# Side-chain swaps in an antibody Fv against a Sog CHRD domain

A glutamate in a serine-rich loop marks this site on a CHRD domain of the *Drosophila melanogaster* dorsal-ventral patterning protein Sog. All structures and binding outcomes here are computed, not measured.

Target: IFQTLLAPHSAESSTKSSGLAWVYLNTDGSLAYNIETEHVNTRDRPNISLIEEQGKRKAKLEDLTPSFNFNQAIGSVEKLGPKVLESLYAGELGVNVATEHETSLIRGRLVPRPV

Starting Fv: VH: QVQLVQSGAEVKKPGASVKVSCKASGYTFTSYIIHWVRQAPGQGLEWMGYIRPRNGETKYNEKFRGKATMTSDTSASTAYMELSSLRSDDTAVYYCARRQKESYAWGYWGQGTTVTVSS VL: DIVMTQSPSTLSASVGDRVTITCKASQDVEDLVAWYQQKPGKAPKLLISDGDTLQSGVPSRFSGSGSGTEFTLTISSLQPDDFATYFCQQLRAAPITFGQGTKLEIK

The predicted pose of the binder on its target:
């Protein structure tokens, strides 16, 4: 199990916006996710993504937005391969929530959590 | 095109108030935060705070809490900053600014409003 | 508060010189740094966003680099139009803060 708090990323981000993300690695190599948000206005067209951050390089791995409904995104990501799994265990994967007004409203890096 | 046009220069006496306006055009006013910046003569730039016109949310630099009040009028696409209890060290140029669409950096600035406080 | 320490405060250089201005953040600001040029009586003009992204309409002799806590603005071949004051800015956390500025004087 991996998790992170989602917190404001920039000085412009709303101090009221927050979230919690949980990611589970299934035995078949897929990633199950559950992302809950608070104070993220759906009229701002939120975009939720799984990102990989290695030094200065940031890459969008998956668009999780289609699974977002009100204040929660639940689903799974197909088997991503061994390099992405290595990035997950290295703490190089995260969750980002953007809006049409902000490239990163809230985000956090996934860290392992026993049990 | 995106423009921020500020109100004209003001000369005030100590103890007075002033309200500076920043009229936006060329974009949806409620979609972006308006920041306010102070620059005293010969000095650097100081962030004073912002207003989010969509919902009226403000965030102030603690240095200016109680001195500055930021508001907006969405029907007029205009942000305002009022300075109260003016002192001579409030003499400065005041700017409004907005970020670019694809970054948090401020690509759009008002022309500045000079406020002079003299005894 | 995140302090942005800019150096040098004043820089004299000749047309054609390569100049470098540095900005150090007191905390990790990722790449959320912008660089501005300001000429007397004018509003600041955005040159660089996100530490290294050159803005449209800005001459290619300007470049930015850095991430985390240390950032540089470089002018590869100084021109007379580059006489101005330059500011770095962090946008990572409120209060938003600027470096104290670098006055670039051309001889």
């Amino acid at each position: 199990i991996f998790q992170t708090l989602l917190a404001p990323h920039s000085a412009e981000s709303s101090t009221k916006s927050s979230g919690l993300a949980w990611v589970y690695l299934n035995t078949d190599g897929s990633l199950a996710y559950n992302i809950e948000t608070e104070h993220v206005n759906t009229r701002d067209r939120p975009n939720i993504s799984l990102i990989e951050e290695q030094g200065k390089r940031k890459a969008k791995l998956e668009d999780l937005t289609p699974s977002f409904n009100f204040n929660q995104a639940i689903g799974s990501v197909e088997k991503l391969g061994p390099k992405v799994l290595e990035s997950l265990y290295a703490g190089e994967l995260g969750v980002n929530v953007a809006t049409e007004h902000e490239t990163s409203l809230i985000r956090g890096r996934l860290v392992p959590r026993p049990v | 095109q995106v423009q921020l046009v500020q109100s004209g220069a003001e000369v005030k006496k100590p103890g007075a108030s002033v309200k500076v306006s920043c009229k936006a055009s060329g974009y949806t006013f409620t979609s972006y935060i308006i920041h306010w910046v102070r620059q005293a003569p010969g000095q650097g730039l100081e962030w004073m705070g912002y207003i989010r016109p969509r919902n009226g949310e403000t965030k102030y630099n603690e240095k200016f809490r109680g001195k500055a009040t930021m508001t907006s009028d969405t029907s007029a696409s205009t942000a305002y900053m009022e300075l109260s209890s003016l002192r001579s060290d409030d003499t400065a140029v005041y700017y409004c600014a907005r970020r670019q669409k694809e970054s948090y950096a401020w690509g759009y600035w008002g022309q500045g409003t000079t406020v002079t406080v003299s005894s | 508060d995140i302090v942005m320490t800019q150096s040098p405060s004043t820089l004299s250089a000749s047309v054609g010189d390569r100049v470098t201005i540095t900005c150090k953040a007191s905390q990790d600001v990722e790449d959320l740094v912008a660089w501005y040029q300001q000429k007397p009586g004018k509003a600041p003009k955005l040159l660089i966003s996100d530490g290294d992204t050159l803005q449209s309409g800005v001459p290619s002799r300007f470049s930015g680099s850095g991430s985390g806590t240390e950032f540089t603005l470089t002018i590869s071949s100084l021109q007379p139009d580059d006489f101005a004051t330059y500011f770095c800015q962090q946008l990572r956390a409120a209060p938003i803060t600027f470096g104290q500025g670098t006055k670039l004087e051309i001889k």

Numbering is sequential along each chain. Initially, heavy-chain Ile33, His35, Arg52, Arg99 and Tyr104 surround that glutamate, target Glu12.

## Glutamate in place of heavy-chain Tyr104

With this CDR-H3 swap, the binder is predicted to bind more avidly. Tyrosine packs against target Ser10 and Glu12 and hydrogen-bonds to the target Ser104 backbone. Glutamate keeps the Ser10 packing and adds a hydrogen bond there, which may outweigh the like charge of nearby Glu12. This variant becomes the working design.

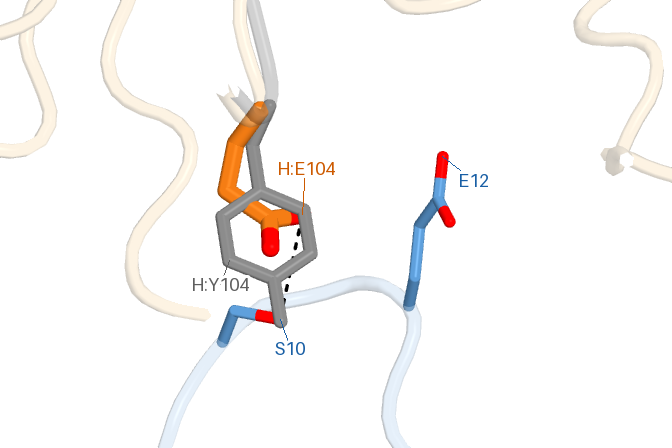
Glutamate (orange) in place of heavy-chain Tyr104 (gray), with target Ser10 and Glu12 (blue). In every panel, a dashed line is a polar contact in that particular model; a bond that most other predictions lack is treated as absent in the text.

## Tyrosine in place of heavy-chain Ile33

Against the working design, this CDR-H1 swap keeps predicted affinity near baseline. Tyrosine retains isoleucine's packing against target Glu12 and hydrogen-bonds to its backbone and to target Glu102. Heavy-chain Arg52 loses its Glu12 bond and two light-chain salt bridges disappear, perhaps cancelling the gain. The variant is set aside.

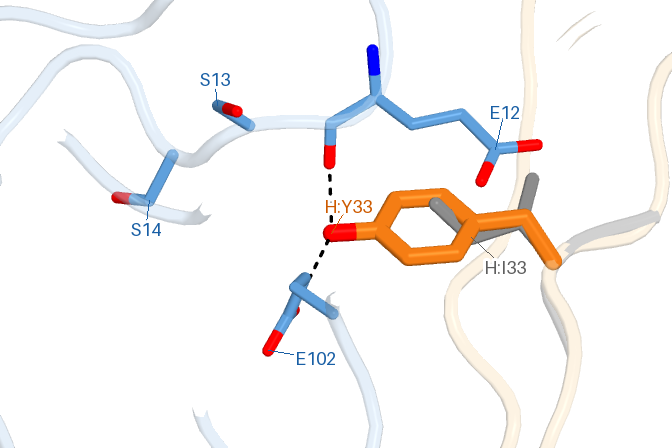
Tyrosine in place of heavy-chain Ile33, with target Glu12 and Glu102.

## Proline in place of heavy-chain Glu104, aspartate in place of light-chain Glu30, glutamate in place of light-chain Ala93

For this variant, predicted association is strongly disfavored relative to the working design. The original glutamates bond to target Ser10 and Arg107, but the new complex cannot be modelled reliably, so contacts cannot explain the decline.

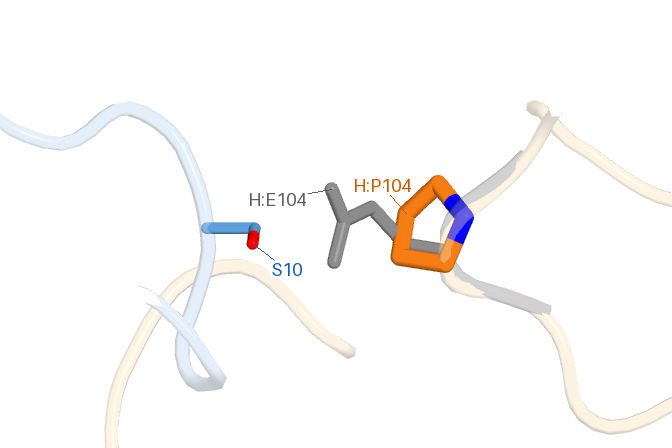
Proline in place of heavy-chain Glu104, with target Ser10.

## Threonine, tyrosine and arginine in place of heavy-chain Ser31, Ile33 and Lys59

With these swaps, the binder is expected to bind far more avidly. Heavy-chain Tyr33 again reaches target Glu102, and now the backbones of heavy-chain Thr30 and Thr31 hydrogen-bond to target His101. Arginine gives up lysine's bond to the target Ser13 backbone. Better seating of CDR-H1 may explain the joint gain, and all three swaps are carried forward.

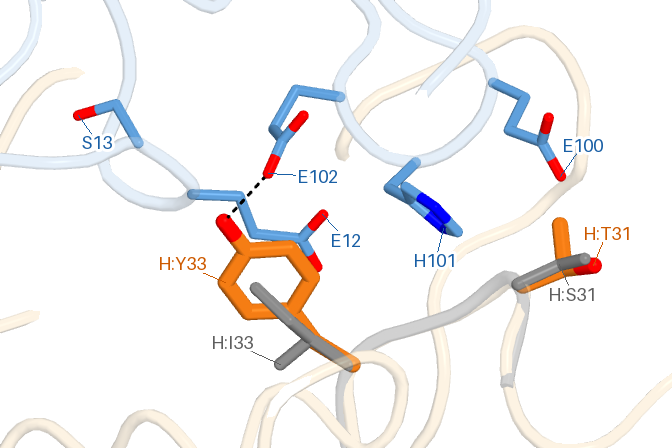
Threonine and tyrosine in place of heavy-chain Ser31 and Ile33, with target Glu12, His101 and Glu102.

## Serine, isoleucine and glycine in place of heavy-chain Thr31, Tyr33 and Arg99

With the working design as the baseline, these swaps sharply lower predicted affinity. Glycine removes the salt bridge to target Glu12, while CDR-H1 loses its bonds to target His101 and Glu102. Each loss may contribute.

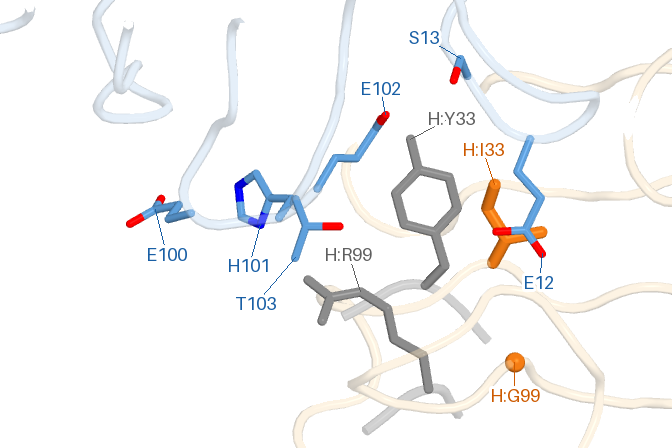
Isoleucine and glycine in place of heavy-chain Tyr33 and Arg99, with target Glu12, His101 and Glu102.

## Serine and isoleucine in place of heavy-chain Thr31 and Tyr33, aspartate in place of light-chain Glu30

Modelled association is strongly disfavored for this variant. Even with heavy-chain Arg99 intact, CDR-H1 loses its bonds to target His101 and Glu102. The shorter light-chain aspartate also drops glutamate's hydrogen bond to target His9.

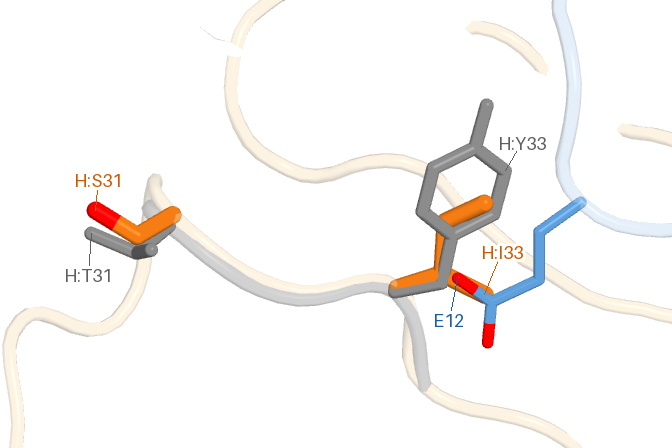
Serine and isoleucine in place of heavy-chain Thr31 and Tyr33, with target Glu12.

## Lysine in place of heavy-chain Arg54

With this CDR-H2 swap, the binder is predicted to bind far less avidly. Lysine keeps the salt bridge to target Asp44 and adds one to target Glu100, but lacks arginine's bond to the target Arg43 backbone. Hydrogen bonds to target Ser10 and Ser13 also vanish, suggesting that conserving charge need not conserve the wider fit.

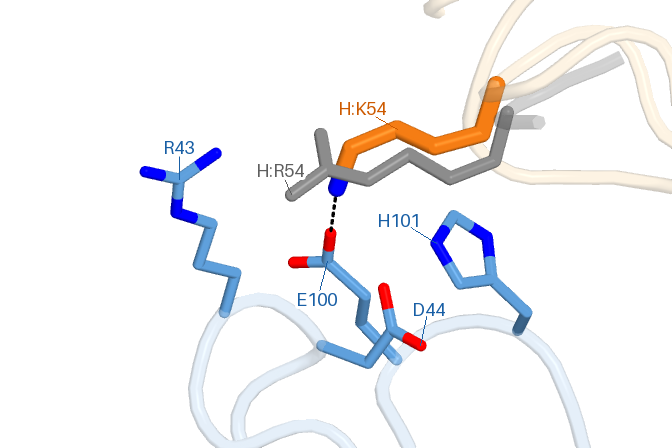
Lysine in place of heavy-chain Arg54, with target Arg43, Asp44 and Glu100.

## Asparagine in place of heavy-chain His35, glutamine and phenylalanine in place of light-chain Leu32 and Leu91

These swaps leave computed affinity near baseline and are not kept. Asparagine preserves histidine's hydrogen bond to target Glu12, and glutamine, like leucine, only grazes target His9 and Ser10. Light-chain position 91 bonds to target Ala11 backbone to backbone, which probably explains its tolerance.

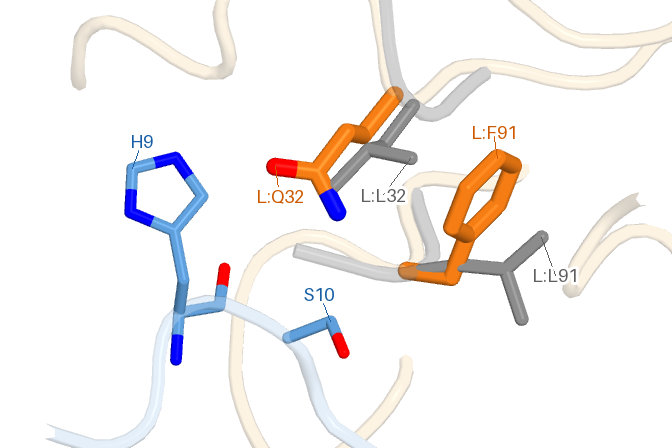
Glutamine and phenylalanine in place of light-chain Leu32 and Leu91, with target His9 and Ser10.

## Glutamate in place of heavy-chain Gln100

For this CDR-H3 variant, predicted association is on par with the working design, which stays unchanged. Neither side chain makes lasting contact with the target.

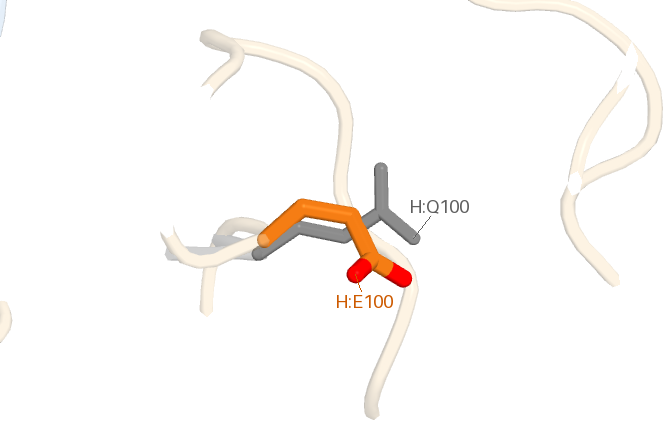
Glutamate in place of heavy-chain Gln100, with no target residue near enough to show.

## Leucine, asparagine and alanine in place of heavy-chain Arg54, Glu57 and Arg59

With these CDR-H2 swaps, the binder is expected to bind far less avidly. Leucine forfeits the contacts with target Arg43, Asp44 and His101, while the other swaps alter only glancing contacts. The binder shifts and CDR-H1 loses hydrogen bonds, plausibly for want of a charged anchor.

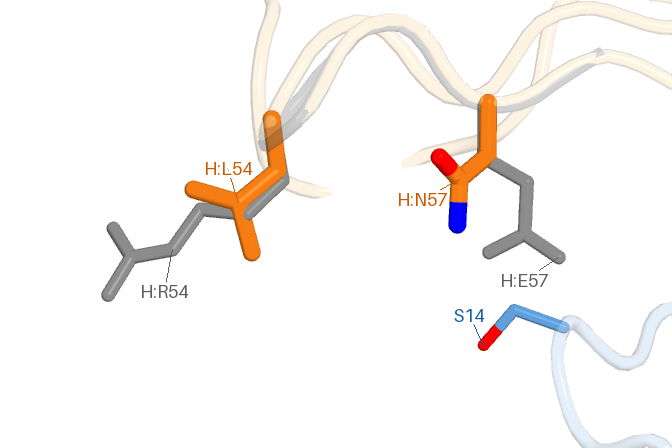
Leucine and asparagine in place of heavy-chain Arg54 and Glu57, with target Ser14.

## Isoleucine in place of heavy-chain Tyr33

Against the working design, this reversion greatly lowers predicted affinity. Isoleucine still rests against target Glu12 but misses target Glu102, and both CDR-H1 backbone bonds to target His101 disappear. Tyrosine, neutral when first tried, evidently matters once heavy-chain Thr31 and Arg59 are present.

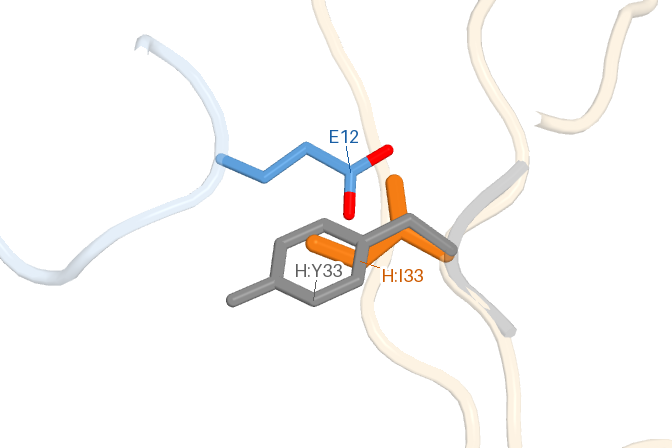
Isoleucine in place of heavy-chain Tyr33, with target Glu12.

## Serine in place of light-chain Arg92

Modelled association for this CDR-L3 variant roughly matches the working design, which keeps arginine. Serine loses the contacts with target His9 but retains the backbone bond to target Ala11, suggesting that the long side chain adds little.

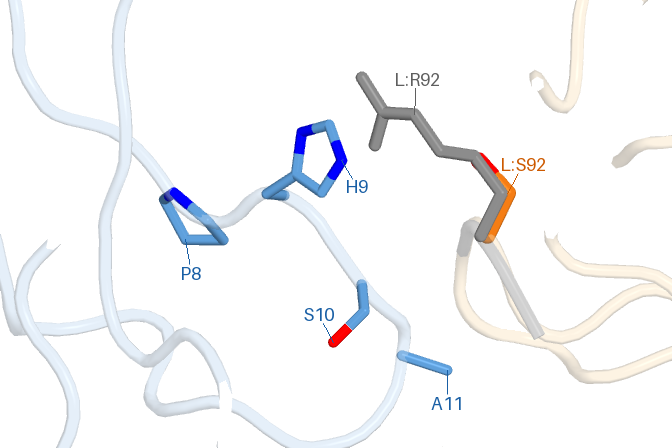
Serine in place of light-chain Arg92, with target His9 and Ala11.

## Lysine and glycine in place of heavy-chain Arg54 and Ser103, aspartate in place of light-chain Glu30

With these swaps, predictions suggest the binder may well bind slightly more avidly. Lysine pairs with target Glu100 instead of Asp44, and glycine brushes target Thr103. Aspartate keeps the bond to target His9, escapes the like charge of target Glu53 and pairs with target Lys58. Since lysine alone fares poorly, its companions presumably compensate. All three enter the working design.

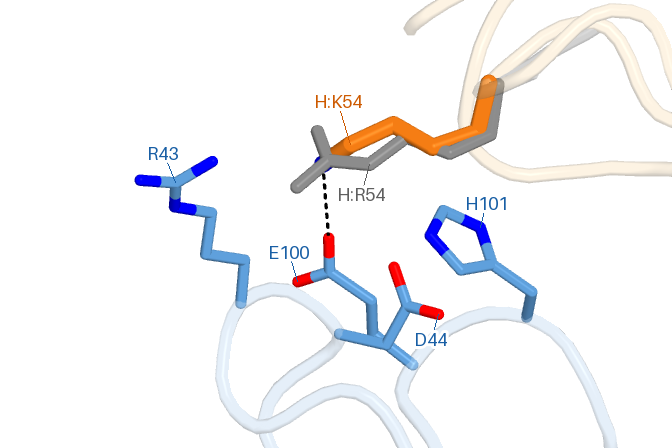
Lysine in place of heavy-chain Arg54, with target Asp44, Glu100 and His101.

## Methionine and histidine in place of heavy-chain Thr31 and Lys54, methionine in place of light-chain Leu91

From the new baseline, these swaps lower predicted affinity. Heavy-chain Met31 trades the bond to target His101 for packing against target Glu100, and histidine, usually uncharged, loses the Glu100 salt bridge. Either could be responsible, whereas the light-chain bond to target Ala11 persists.

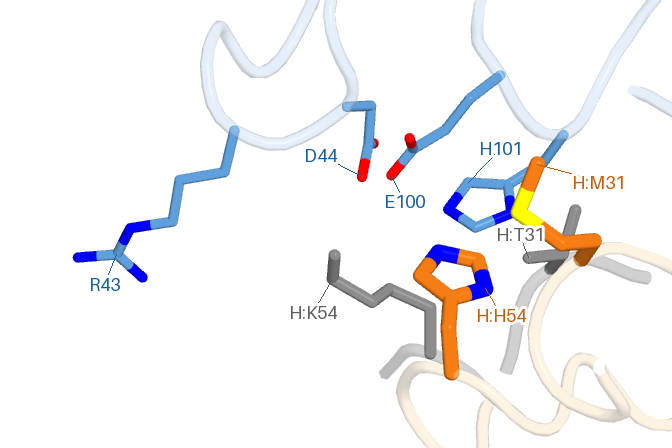
Methionine and histidine in place of heavy-chain Thr31 and Lys54, with target Glu100 and His101.

## Serine in place of heavy-chain Thr31

For the binder carrying this swap, computed association is strongly disfavored. Removing one methyl group costs the backbone hydrogen bond to target His101. Threonine's branched side chain may hold the loop in a suitable shape.

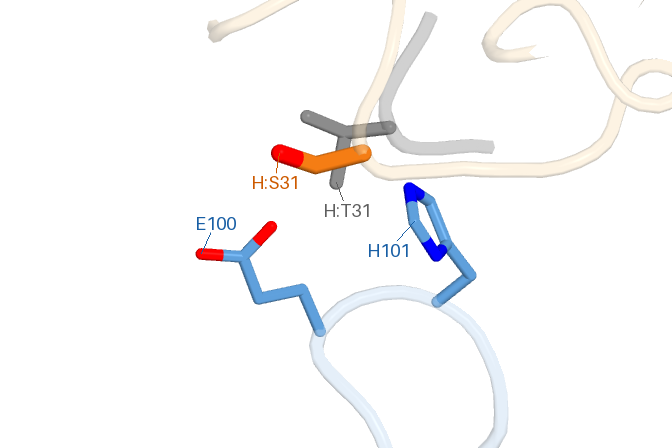
Serine in place of heavy-chain Thr31, with target Glu100 and His101.

## Valine and proline in place of heavy-chain Tyr33 and Glu104, valine in place of light-chain Ala94

With these swaps, the binder is predicted to bind far less avidly. Heavy-chain Val33 falls short of target Glu102, and proline loses glutamate's hydrogen bonds to target Ser10 and Thr103. New packing of light-chain Val94 against target Ala11 apparently cannot compensate.

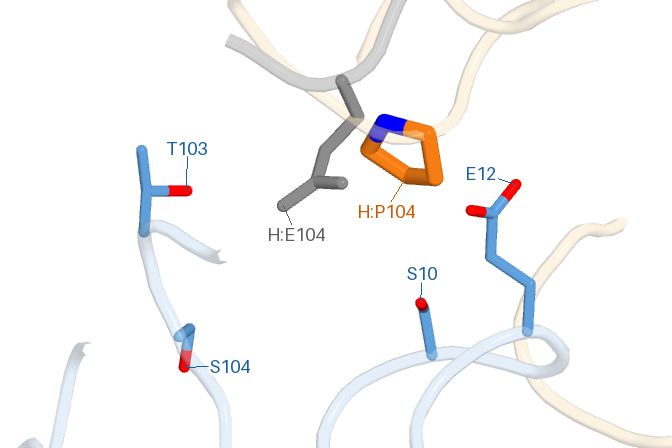
Proline in place of heavy-chain Glu104, with target Ser10, Glu12 and Thr103.

## Serine, asparagine and lysine in place of heavy-chain Thr31, Tyr33 and Arg59

Against the working design, these swaps sharply lower modelled affinity. Serine does hydrogen-bond to target His101 here, and lysine stays as peripheral as arginine. Asparagine bonds to the target Glu12 backbone but misses target Glu102, a likely part of the cost.

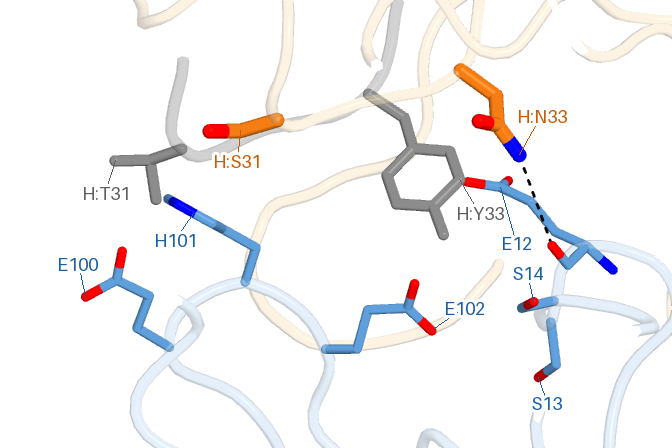
Serine and asparagine in place of heavy-chain Thr31 and Tyr33, with target Glu12, His101 and Glu102.

## The final design and what the predictions favor

The best design overall carries heavy-chain Thr31, Tyr33, Lys54, Arg59, Gly103 and Glu104, plus light-chain Asp30. Its predicted binding is far better than the starting Fv's, with moderate confidence in the interface.

Final Fv: VH: QVQLVQSGAEVKKPGASVKVSCKASGYTFTTYYIHWVRQAPGQGLEWMGYIRPKNGETRYNEKFRGKATMTSDTSASTAYMELSSLRSDDTAVYYCARRQKEGEAWGYWGQGTTVTVSS VL: DIVMTQSPSTLSASVGDRVTITCKASQDVDDLVAWYQQKPGKAPKLLISDGDTLQSGVPSRFSGSGSGTEFTLTISSLQPDDFATYFCQQLRAAPITFGQGTKLEIK

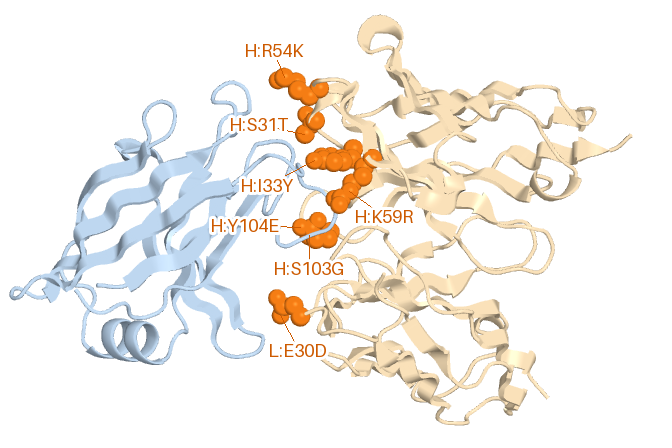
The final complex, with the target pale blue, the binder pale orange and changed side chains as orange spheres.

The predictions favor a binder that holds the target loops around Glu12 and His101 together. On the heavy chain, this means branched Thr31 beside target His101, Tyr33 spanning target Glu12 and Glu102, and glutamate at 104 bonding to target Ser10. A hydrogen-bonding side chain at heavy-chain 35 and positive charges at 52, 54 and 99 complement the acidic site, although the choice of arginine or lysine at 54 depends on accompanying swaps.

Light-chain positions 91 and 92 hold target Ala11 through their backbones and appear tolerant, as does heavy-chain position 100. The predictions argue against smaller residues at heavy-chain 33 and serine at 31. From combined swaps only, they also discourage proline at heavy-chain 104 and loss of positive charge at 54 or 99.